Researcher: The target is a primase C-terminal 2 domain-containing protein, possibly just one domain of it, with this sequence: MANTLIDCRFDALRGLGYTGTVNDMLYAYWLAQGGTGGTLNDRWFSALGVLGQTENTLSDRWFEYLGSLGYVGRVNDRELEYWCGILNATPWNDGEGWNDPDPWND

The starting design is an 80-residue minibinder: SAARLRRLQERYAMLTRMFYMYKRRKHPAELFLIAAQQNYAASGKPEYARQIKRNQKIIKRNEARMARTQRKMARVKAQM

Modelled complex:
């Protein structure tokens, strides 16, 4: 099913158990990641710092954080895959990990 | 030879994609774990304890897969 960034993000945040407006949910989301500050952007910026990013702007921290998860492309492409990936993981609760191909052996 | 190096580069690229596939499976489980821990602390309900255990298992499994994939990547890189 094709989803927009707005739809994937909203639904992913609801799936994680957050409630309220999308801004309420993002505010709580970045707090849960360890963010601090009175504005959403301050919390987001500081949370990305807790997650290991050191860049001086929010957009650079976000871009590099998304890259550290293996997403490629422009920031909007990465963010779409990020939120839709979280949303899609909700139906995966336990079955998919058992059937991963691992032909390499150890 | 050039053909051998190309095959090793392709294998390394495939292993890199696998590593990030496992990492992206681990990440949502980390998020659900945080949520389950907070809900368990607030309520004590056993459903959240079960969610904690399930997500910890997913995290550990994908961490092991990432580590195994990294060892294979190191072996391939050493042959280049």
């Amino acid at each position: 099913m094709a989803n927009t960034l707005i739809d994937c993000r909203f639904d992913a945040l609801r799936g994680l158990g957050y409630t309220g407006t999308v801004n309420d949910m993002l505010y709580a989301y970045w707090l849960a990641q360890g963010g601090t500050g009175g504005t959403l952007n301050d919390r987001w910026f500081s949370a990305l710092g807790v997650l290991g990013q050191t860049e001086n702007t929010l957009s650079d921290r976000w871009f590099e954080y998304l890259g550290s998860l293996g997403y490629v492309g422009r920031v909007n492409d990465r963010e779409l895959e990020y939120w839709c990936g979280i949303l899609n993981a909700t139906p995966w609760n336990d079955g998919e990990g058992w059937n991963d191909p691992d032909p390499w052996n150890d | 030879s050039a053909a051998r190096l190309r095959r090793l580069q392709e294998r390394y690229a495939m292993l890199t994609r696998m590593f990030y596939m496992y990492k992206r499976r681990k990440h949502p489980a980390e998020l659900f774990l945080i949520a389950a821990q907070q809900n368990y602390a607030a309520s004590g309900k056993p459903e959240y304890a079960r969610q904690i255990k399930r997500n910890q298992k997913i995290i550990k499994r994908n961490e092991a897969r990432m580590a195994r994939t990294q060892r294979k990547m190191a072996r391939v890189k050493a042959q280049m």

How does it sit?

Modeller: Nothing here has been made or tested, so structures and binding effects are all predictions. In the binder's first helix, Tyr20, Lys23, Arg24 and His27 gather around target Leu69. Binder Pro28, Leu31 and Phe32 meet a largely nonpolar patch including target Leu16, Tyr29, Ile86 and Ala89, while binder Arg11, Met14 and Met18 lie against target Trp104. From the second helix, Lys57 and Arg61 touch target Trp98, and Lys72 forms a salt bridge with target Asp102.

Researcher: Taking that as the working design, should I expect the binder substitution Tyr20 to Phe to boost binding?

Modeller: No, expect essentially no change. Both rings rest on target Leu69 and Gly70, so the hydroxyl seems dispensable. The working design keeps Tyr20.

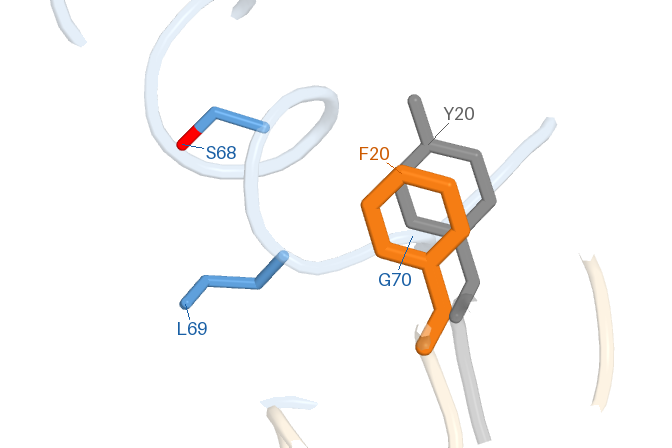
Tyr20 to Phe beside target Ser68, Leu69 and Gly70, with the old side chain gray, the new one orange and target residues blue. Each close-up shows one of several predicted models, with close polar atoms joined by dashes; the text goes by what most predictions agree on, which may be fewer bonds.

Researcher: Could you check whether Lys23 to Arg with Lys57 to Arg gives the target a stronger partner?

Modeller: A weaker one is predicted, so neither is kept. Arg23 preserves the lysine's hydrogen bond to the target's Ser68 backbone and its packing on Leu69, but Arg57 loses touch with target Trp98. Both retain their charge, so shape may matter, though either could be responsible.

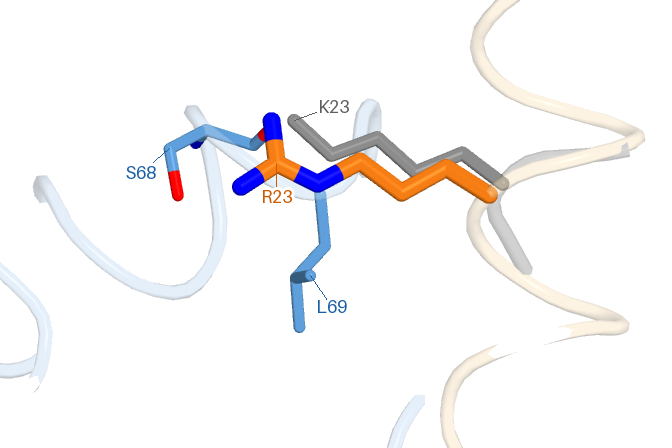
Lys23 to Arg, with target Ser68 and Leu69.

Researcher: Does the variant with Met14 to Tyr and Phe32 to Tyr enhance binding?

Modeller: No, predicted binding is about the same. Tyr14 keeps target Trp104, adds Pro103 and hydrogen-bonds to the Pro101 backbone. Tyr32 holds target Leu16 but gives up Thr90. The effects may cancel or both be small, and neither substitution is adopted.

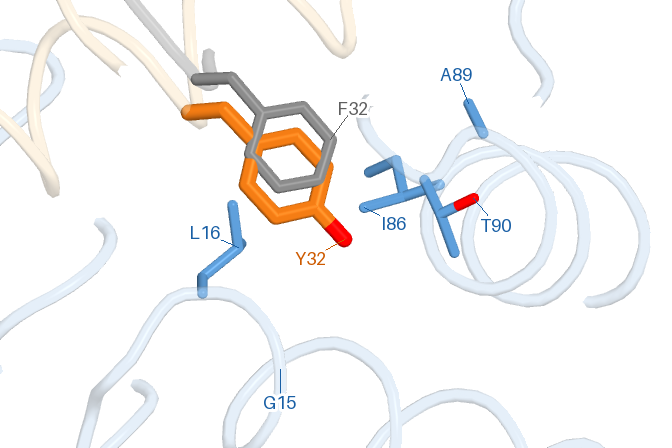
Phe32 to Tyr among target Gly15, Leu16, Ile86, Ala89 and Thr90.

Researcher: Should I expect a boost from Asn55 to Leu with Arg61 to Lys, both in the second helix?

Modeller: Yes, a boost is likely, and both enter the working design. Asn55 has no lasting contact, whereas leucine packs on Trp92 in a target loop. Binder Gln51 and Arg54 also engage that tryptophan, and binder Phe32 reaches target Pro91. Position 61 leaves target Trp98 and only grazes Asp94, Gly95 and Glu96. Covering an aromatic ring with a nonpolar side chain is a plausible cause, but this step cannot separate the substitutions.

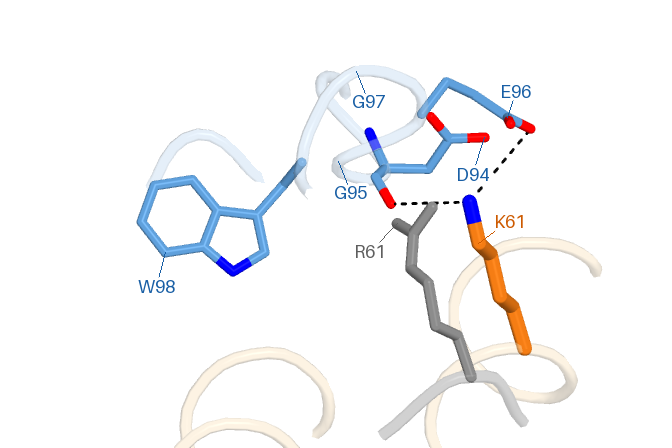
Arg61 to Lys beside the target stretch from Asp94 to Trp98.

Researcher: Would Gln38 to Arg give the target a stronger partner than this working design?

Modeller: An equivalent one, by prediction, so Gln38 stays. Glutamine just brushes target Tyr18 and Ala32, while the longer arginine lies against Tyr18 and hydrogen-bonds to the Leu16 backbone. However, binder Met14 loses target Pro103 and Trp104, which may offset the gain.

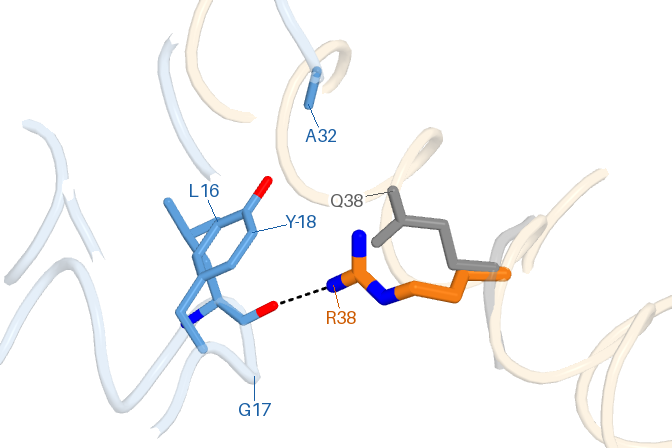
Gln38 to Arg, with target Leu16, Gly17, Tyr18 and Ala32.

Researcher: Does the variant combining Tyr20 to Trp and Lys23 to Arg enhance binding?

Modeller: No, it sharply reduces predicted binding and is dropped. Trp20 adds target Ser68 to Leu69 and Gly70, and Arg23 keeps the lysine's contacts, so the contacts hardly explain the fall. Two enlarged neighbours might crowd this spot. Arg23 has now appeared in two weakened variants, though never alone.

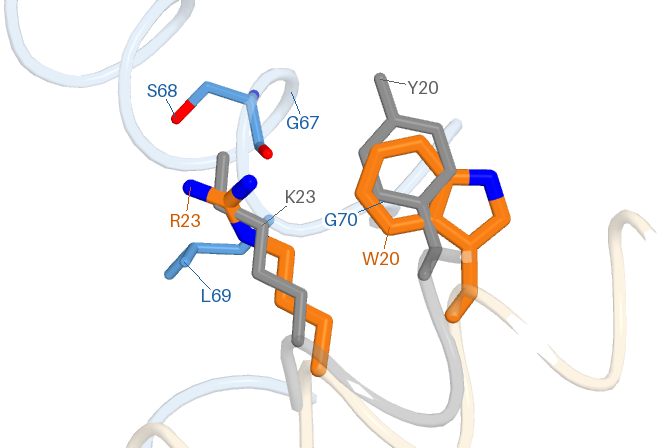
Tyr20 to Trp and Lys23 to Arg beside target Gly67, Ser68, Leu69 and Gly70.

Researcher: Should I expect Arg24 to Tyr with Arg25 to Glu to boost binding?

Modeller: No, expect a steep decline, with no reliable placement for the binder. Arg24 hydrogen-bonds to the target's Leu69 backbone and leans on Tyr71, while Arg25 has no stable partner. Losing that bond could matter, as could making the binder less positive against an acidic target. Both arginines stay.

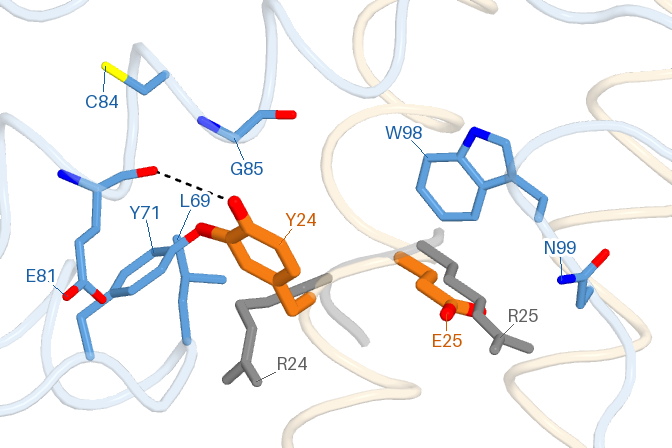
Arg24 to Tyr and Arg25 to Glu, with target Leu69, Tyr71, Glu81, Trp98 and nearby residues.

Researcher: Could you check whether Tyr20 to Phe with Gln38 to Val makes a stronger partner?

Modeller: It is modelled as equivalent and is not retained. Phe20 again covers target Leu69 and Gly70. The short valine loses glutamine's faint touch on target Tyr18 and Ala32, which suggests that position 38 contributes little.

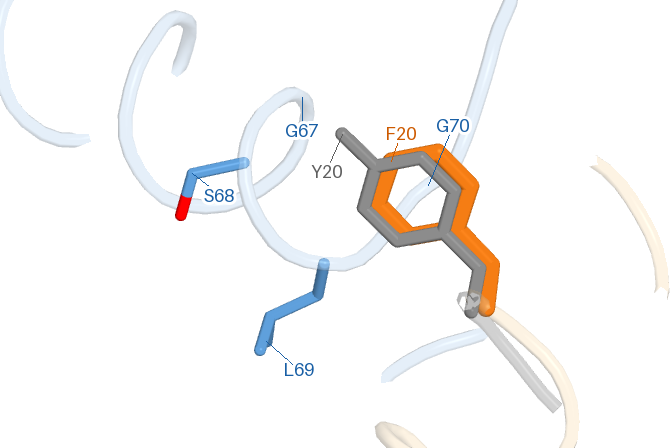
Tyr20 to Phe next to target Gly67, Ser68, Leu69 and Gly70.

Researcher: Does the variant with Ile58 to Asp and Lys72 to Arg enhance binding?

Modeller: No, it reduces predicted binding, so both are discarded. Ile58 sits against target Trp92 and Asp94. Aspartate holds neither, perhaps because it covers a ring poorly and repels the other acid, and binder Gln51 and Arg54 lose hold on Trp92 too. Arg72 trades the salt bridge with target Asp102 for packing on Trp104. Either substitution could be costly.

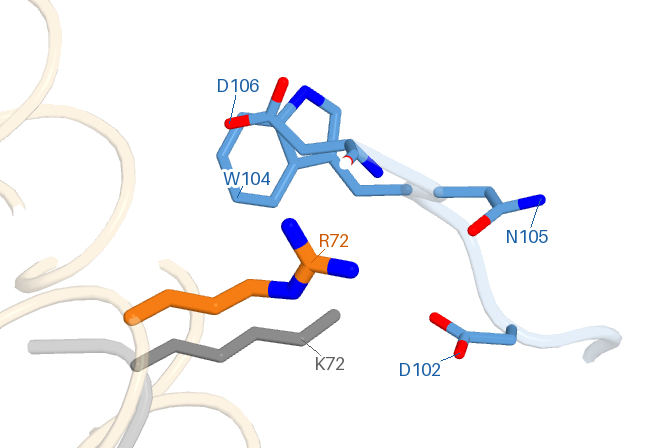
Lys72 to Arg, with target Asp102, Trp104, Asn105 and Asp106.

Researcher: Should I expect Arg54 to Lys to boost binding?

Modeller: No, expect much the same. Arginine lies on target Trp92 and hydrogen-bonds to its backbone, while lysine forms a salt bridge with target Asp94 instead. This loop appears to offer either basic residue a partner. Arg54 remains.

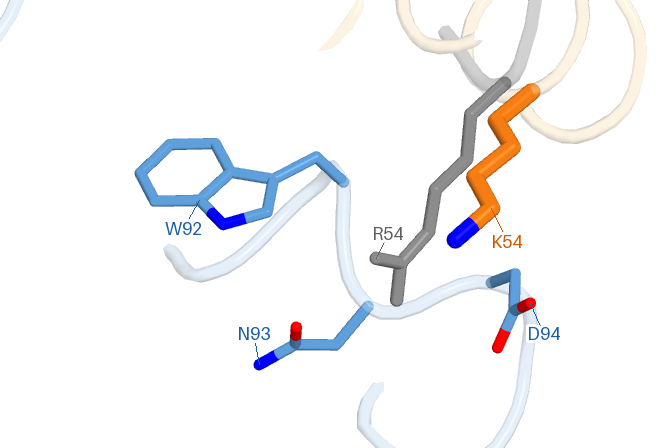
Arg54 to Lys beside target Trp92, Asn93 and Asp94.

Researcher: Would Lys23 to Glu give the target a stronger partner?

Modeller: A far weaker one is predicted, and the complex has no dependable arrangement. Lysine donates a hydrogen bond to the backbone of target Ser68, near the end of a helix where exposed carbonyl oxygens favor positive charge. Glutamate cannot donate that bond and would probably be repelled. Lys23 stays.

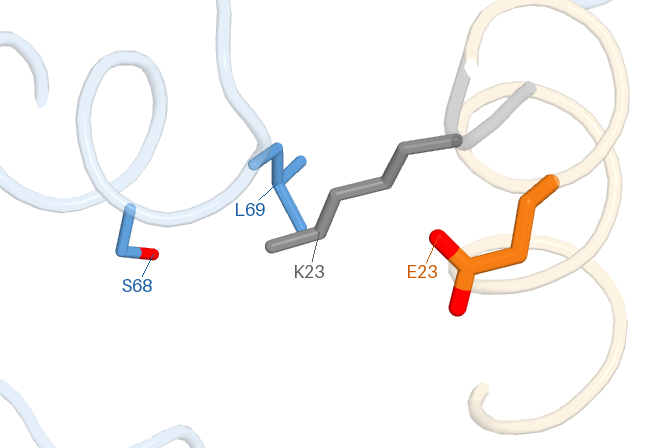
Lys23 to Glu, with target Ser68 and Leu69.

Researcher: Does the Tyr22 to Leu variant enhance binding?

Modeller: No, it lowers computed binding and is set aside. In the working design, Tyr22 hydrogen-bonds to target Asp100. Leucine has no hydroxyl and settles against target Trp98, while binder Met18 loses target Asp102 and binder Gln51 and Arg54 lose contacts with target Trp92. The tyrosine may help hold this long loop in position.

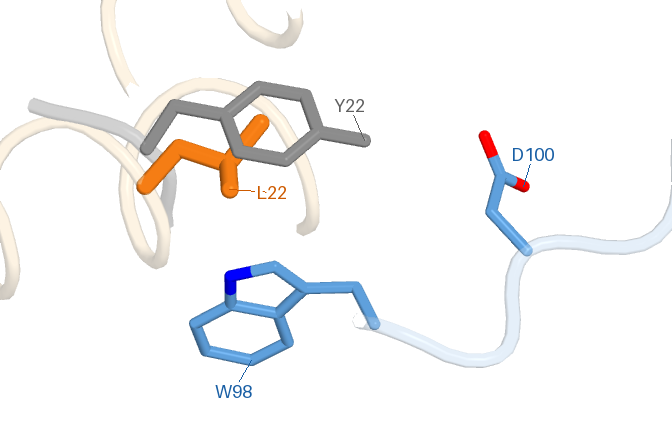
Tyr22 to Leu, with target Trp98 and Asp100.

Researcher: Should I expect Lys23 to Tyr to boost binding?

Modeller: No, expect a large decline, again without a trustworthy binding position, so lysine is kept. Tyrosine adds no negative charge, so repulsion alone cannot explain this site. I infer that a slim, flexible, positive side chain best reaches the target's Ser68 backbone while lying along Leu69.

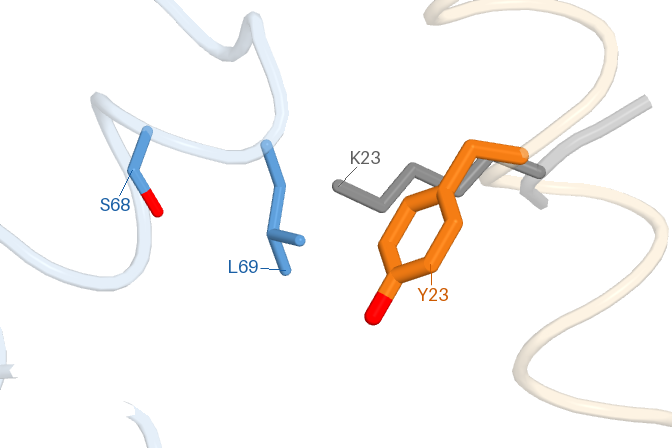
Lys23 to Tyr beside target Ser68 and Leu69.

Researcher: Could you check whether Arg25 to Trp with Leu31 to Glu makes a stronger partner?

Modeller: The prediction is a much weaker one, with no convincing docked structure, and neither is kept. Leu31 nestles among target Leu16, Tyr29 and Ile86, where burying a charge should be expensive. Arg25 has no firm contact, but both weakened variants that replace it lose its charge, so I cannot clear it of a role.

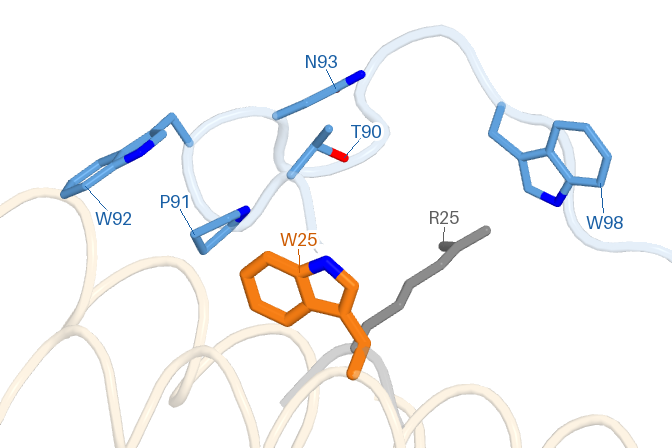
Arg25 to Trp, laid onto the earlier design's pose, with target Thr90 to Asn93 and Trp98.

Researcher: Does the Met18 to Phe variant enhance binding?

Modeller: No, modelled binding is practically unaltered, so Met18 stays. Methionine touches target Pro101 and Asp102, and the ring shifts to Pro103. Binder Lys72 loses its salt bridge with target Asp102, while binder Arg25 gains one with target Asp100. The loop seems to exchange contacts without net benefit.

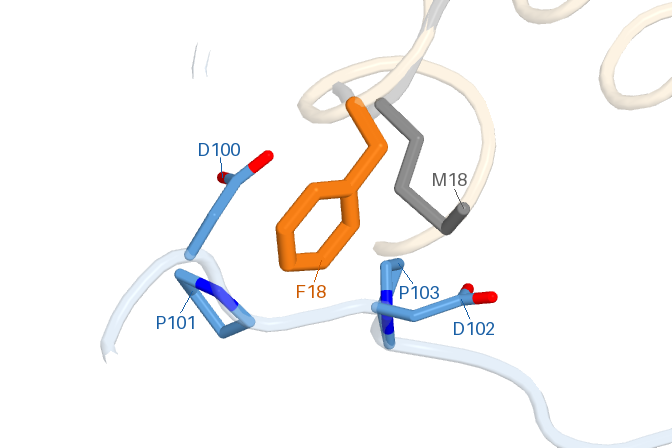
Met18 to Phe beside target Asp100, Pro101, Asp102 and Pro103.

Researcher: Should I expect Pro28 to Phe to boost binding?

Modeller: Yes, a boost is likely, and Phe28 joins the working design. Proline reaches only target Ala89, whereas the ring spreads across Gly85, Ile86 and Ala89. Glycine and alanine leave room on the target's helix that a large nonpolar group can plausibly fill. Removing proline may also steady the binder's helix. The gain comes despite a lost salt bridge between binder Arg68 and target Asp100.

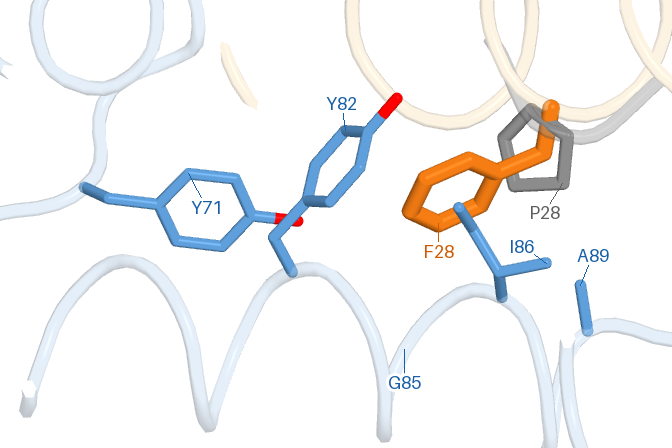
Pro28 to Phe among target Tyr71, Tyr82, Gly85, Ile86 and Ala89.

Researcher: Would Leu31 to Ile give the target a stronger partner than that design?

Modeller: A weaker one is predicted, so Leu31 stays. Isoleucine meets the same target residues, Leu16, Tyr29 and Ile86, but binder His27 stops packing on target Tyr82. Branching closer to the backbone may disturb the fit, suggesting that shape matters here as well as nonpolar character.

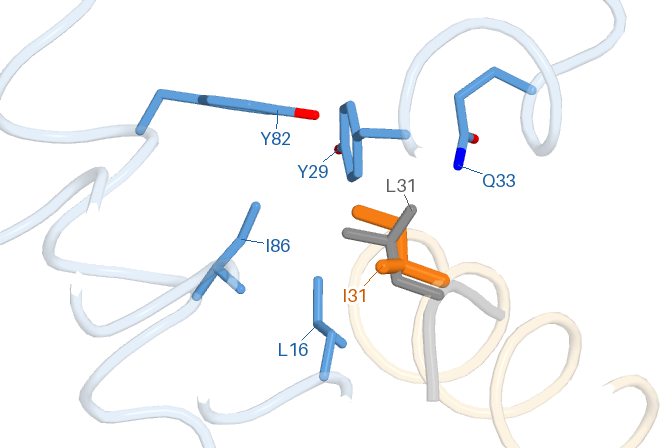
Leu31 to Ile among target Leu16, Tyr29, Gln33, Tyr82 and Ile86.

Researcher: Does the Ile34 to Leu variant enhance binding?

Modeller: No, predicted binding holds about level. Both side chains rest on target Ala32, and additions elsewhere, including a salt bridge from binder Lys61 to target Asp94, bring no clear gain. This position seems less particular about branching. Ile34 is retained.

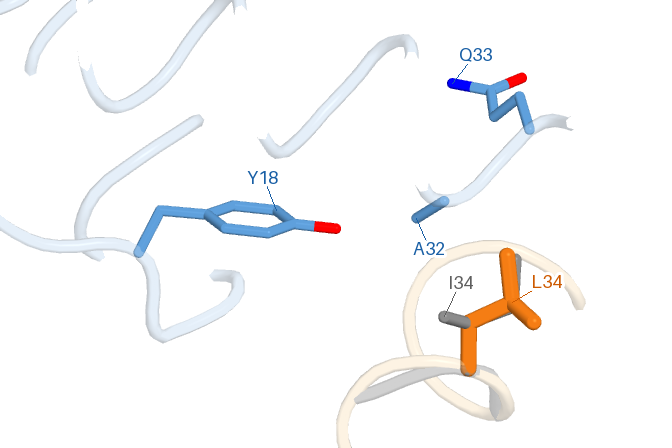
Ile34 to Leu, with target Tyr18, Ala32 and Gln33.

Researcher: Should I expect Glu10 to Ile with Met14 to Phe to boost binding?

Modeller: No, expect little change, and neither is carried forward. Glu10 only skims target Trp104, and isoleucine finds no lasting contact. Phe14 keeps Trp104 and adds target Pro103, but as with tyrosine there, the ring brings no evident advantage.

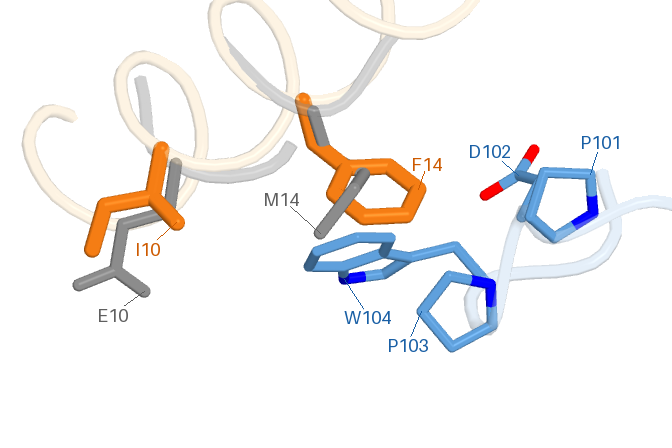
Met14 to Phe and Glu10 to Ile beside target Pro101, Asp102, Pro103 and Trp104.

Researcher: Which design comes out best overall?

Modeller: The one carrying Pro28 to Phe, Asn55 to Leu and Arg61 to Lys. It is predicted to bind better than the start, with a confidently modelled interface. Its sequence is: SAARLRRLQERYAMLTRMFYMYKRRKHFAELFLIAAQQNYAASGKPEYARQIKRLQKIIKKNEARMARTQRKMARVKAQM

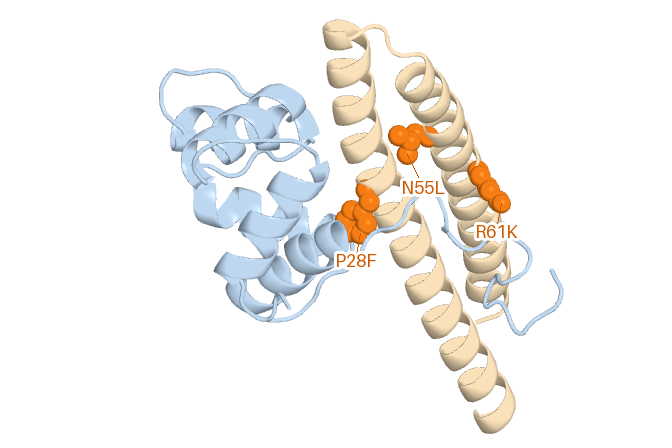
The final complex, with the target pale blue, the binder pale orange and side chains that differ from the start as orange spheres.

Researcher: What does this target want from a binder?

Modeller: The predictions favor well-fitted nonpolar contacts flanked by hydrogen-bond donors and positive charges. On the first helix, that means phenylalanine at 28 over target Gly85, Ile86 and Ala89, and leucine at 31 against target Leu16, Tyr29 and Ile86. Around target Leu69, they favor tyrosine or phenylalanine at 20, with Lys23 and probably Arg24 bonding to the target's backbone. Binder Tyr22 supplies a hydroxyl for target Asp100.

On the second helix, they favor nonpolar residues at 55 and 58 covering target Trp92, though neither was changed alone, and either basic residue at 54. Binder Arg65, Lys72 and Arg75 pair with target Asp94, Asp102 and Asp106, respectively, in the final model.

They argue against glutamate or tyrosine at 23, leucine at 22 and isoleucine at 31. Paired substitutions also warn against acids at 25, 31 or 58 and against enlarging 20 and 23 together. The alternatives tried at 14, 18, 34 and 38 make little predicted difference, even when they add contacts.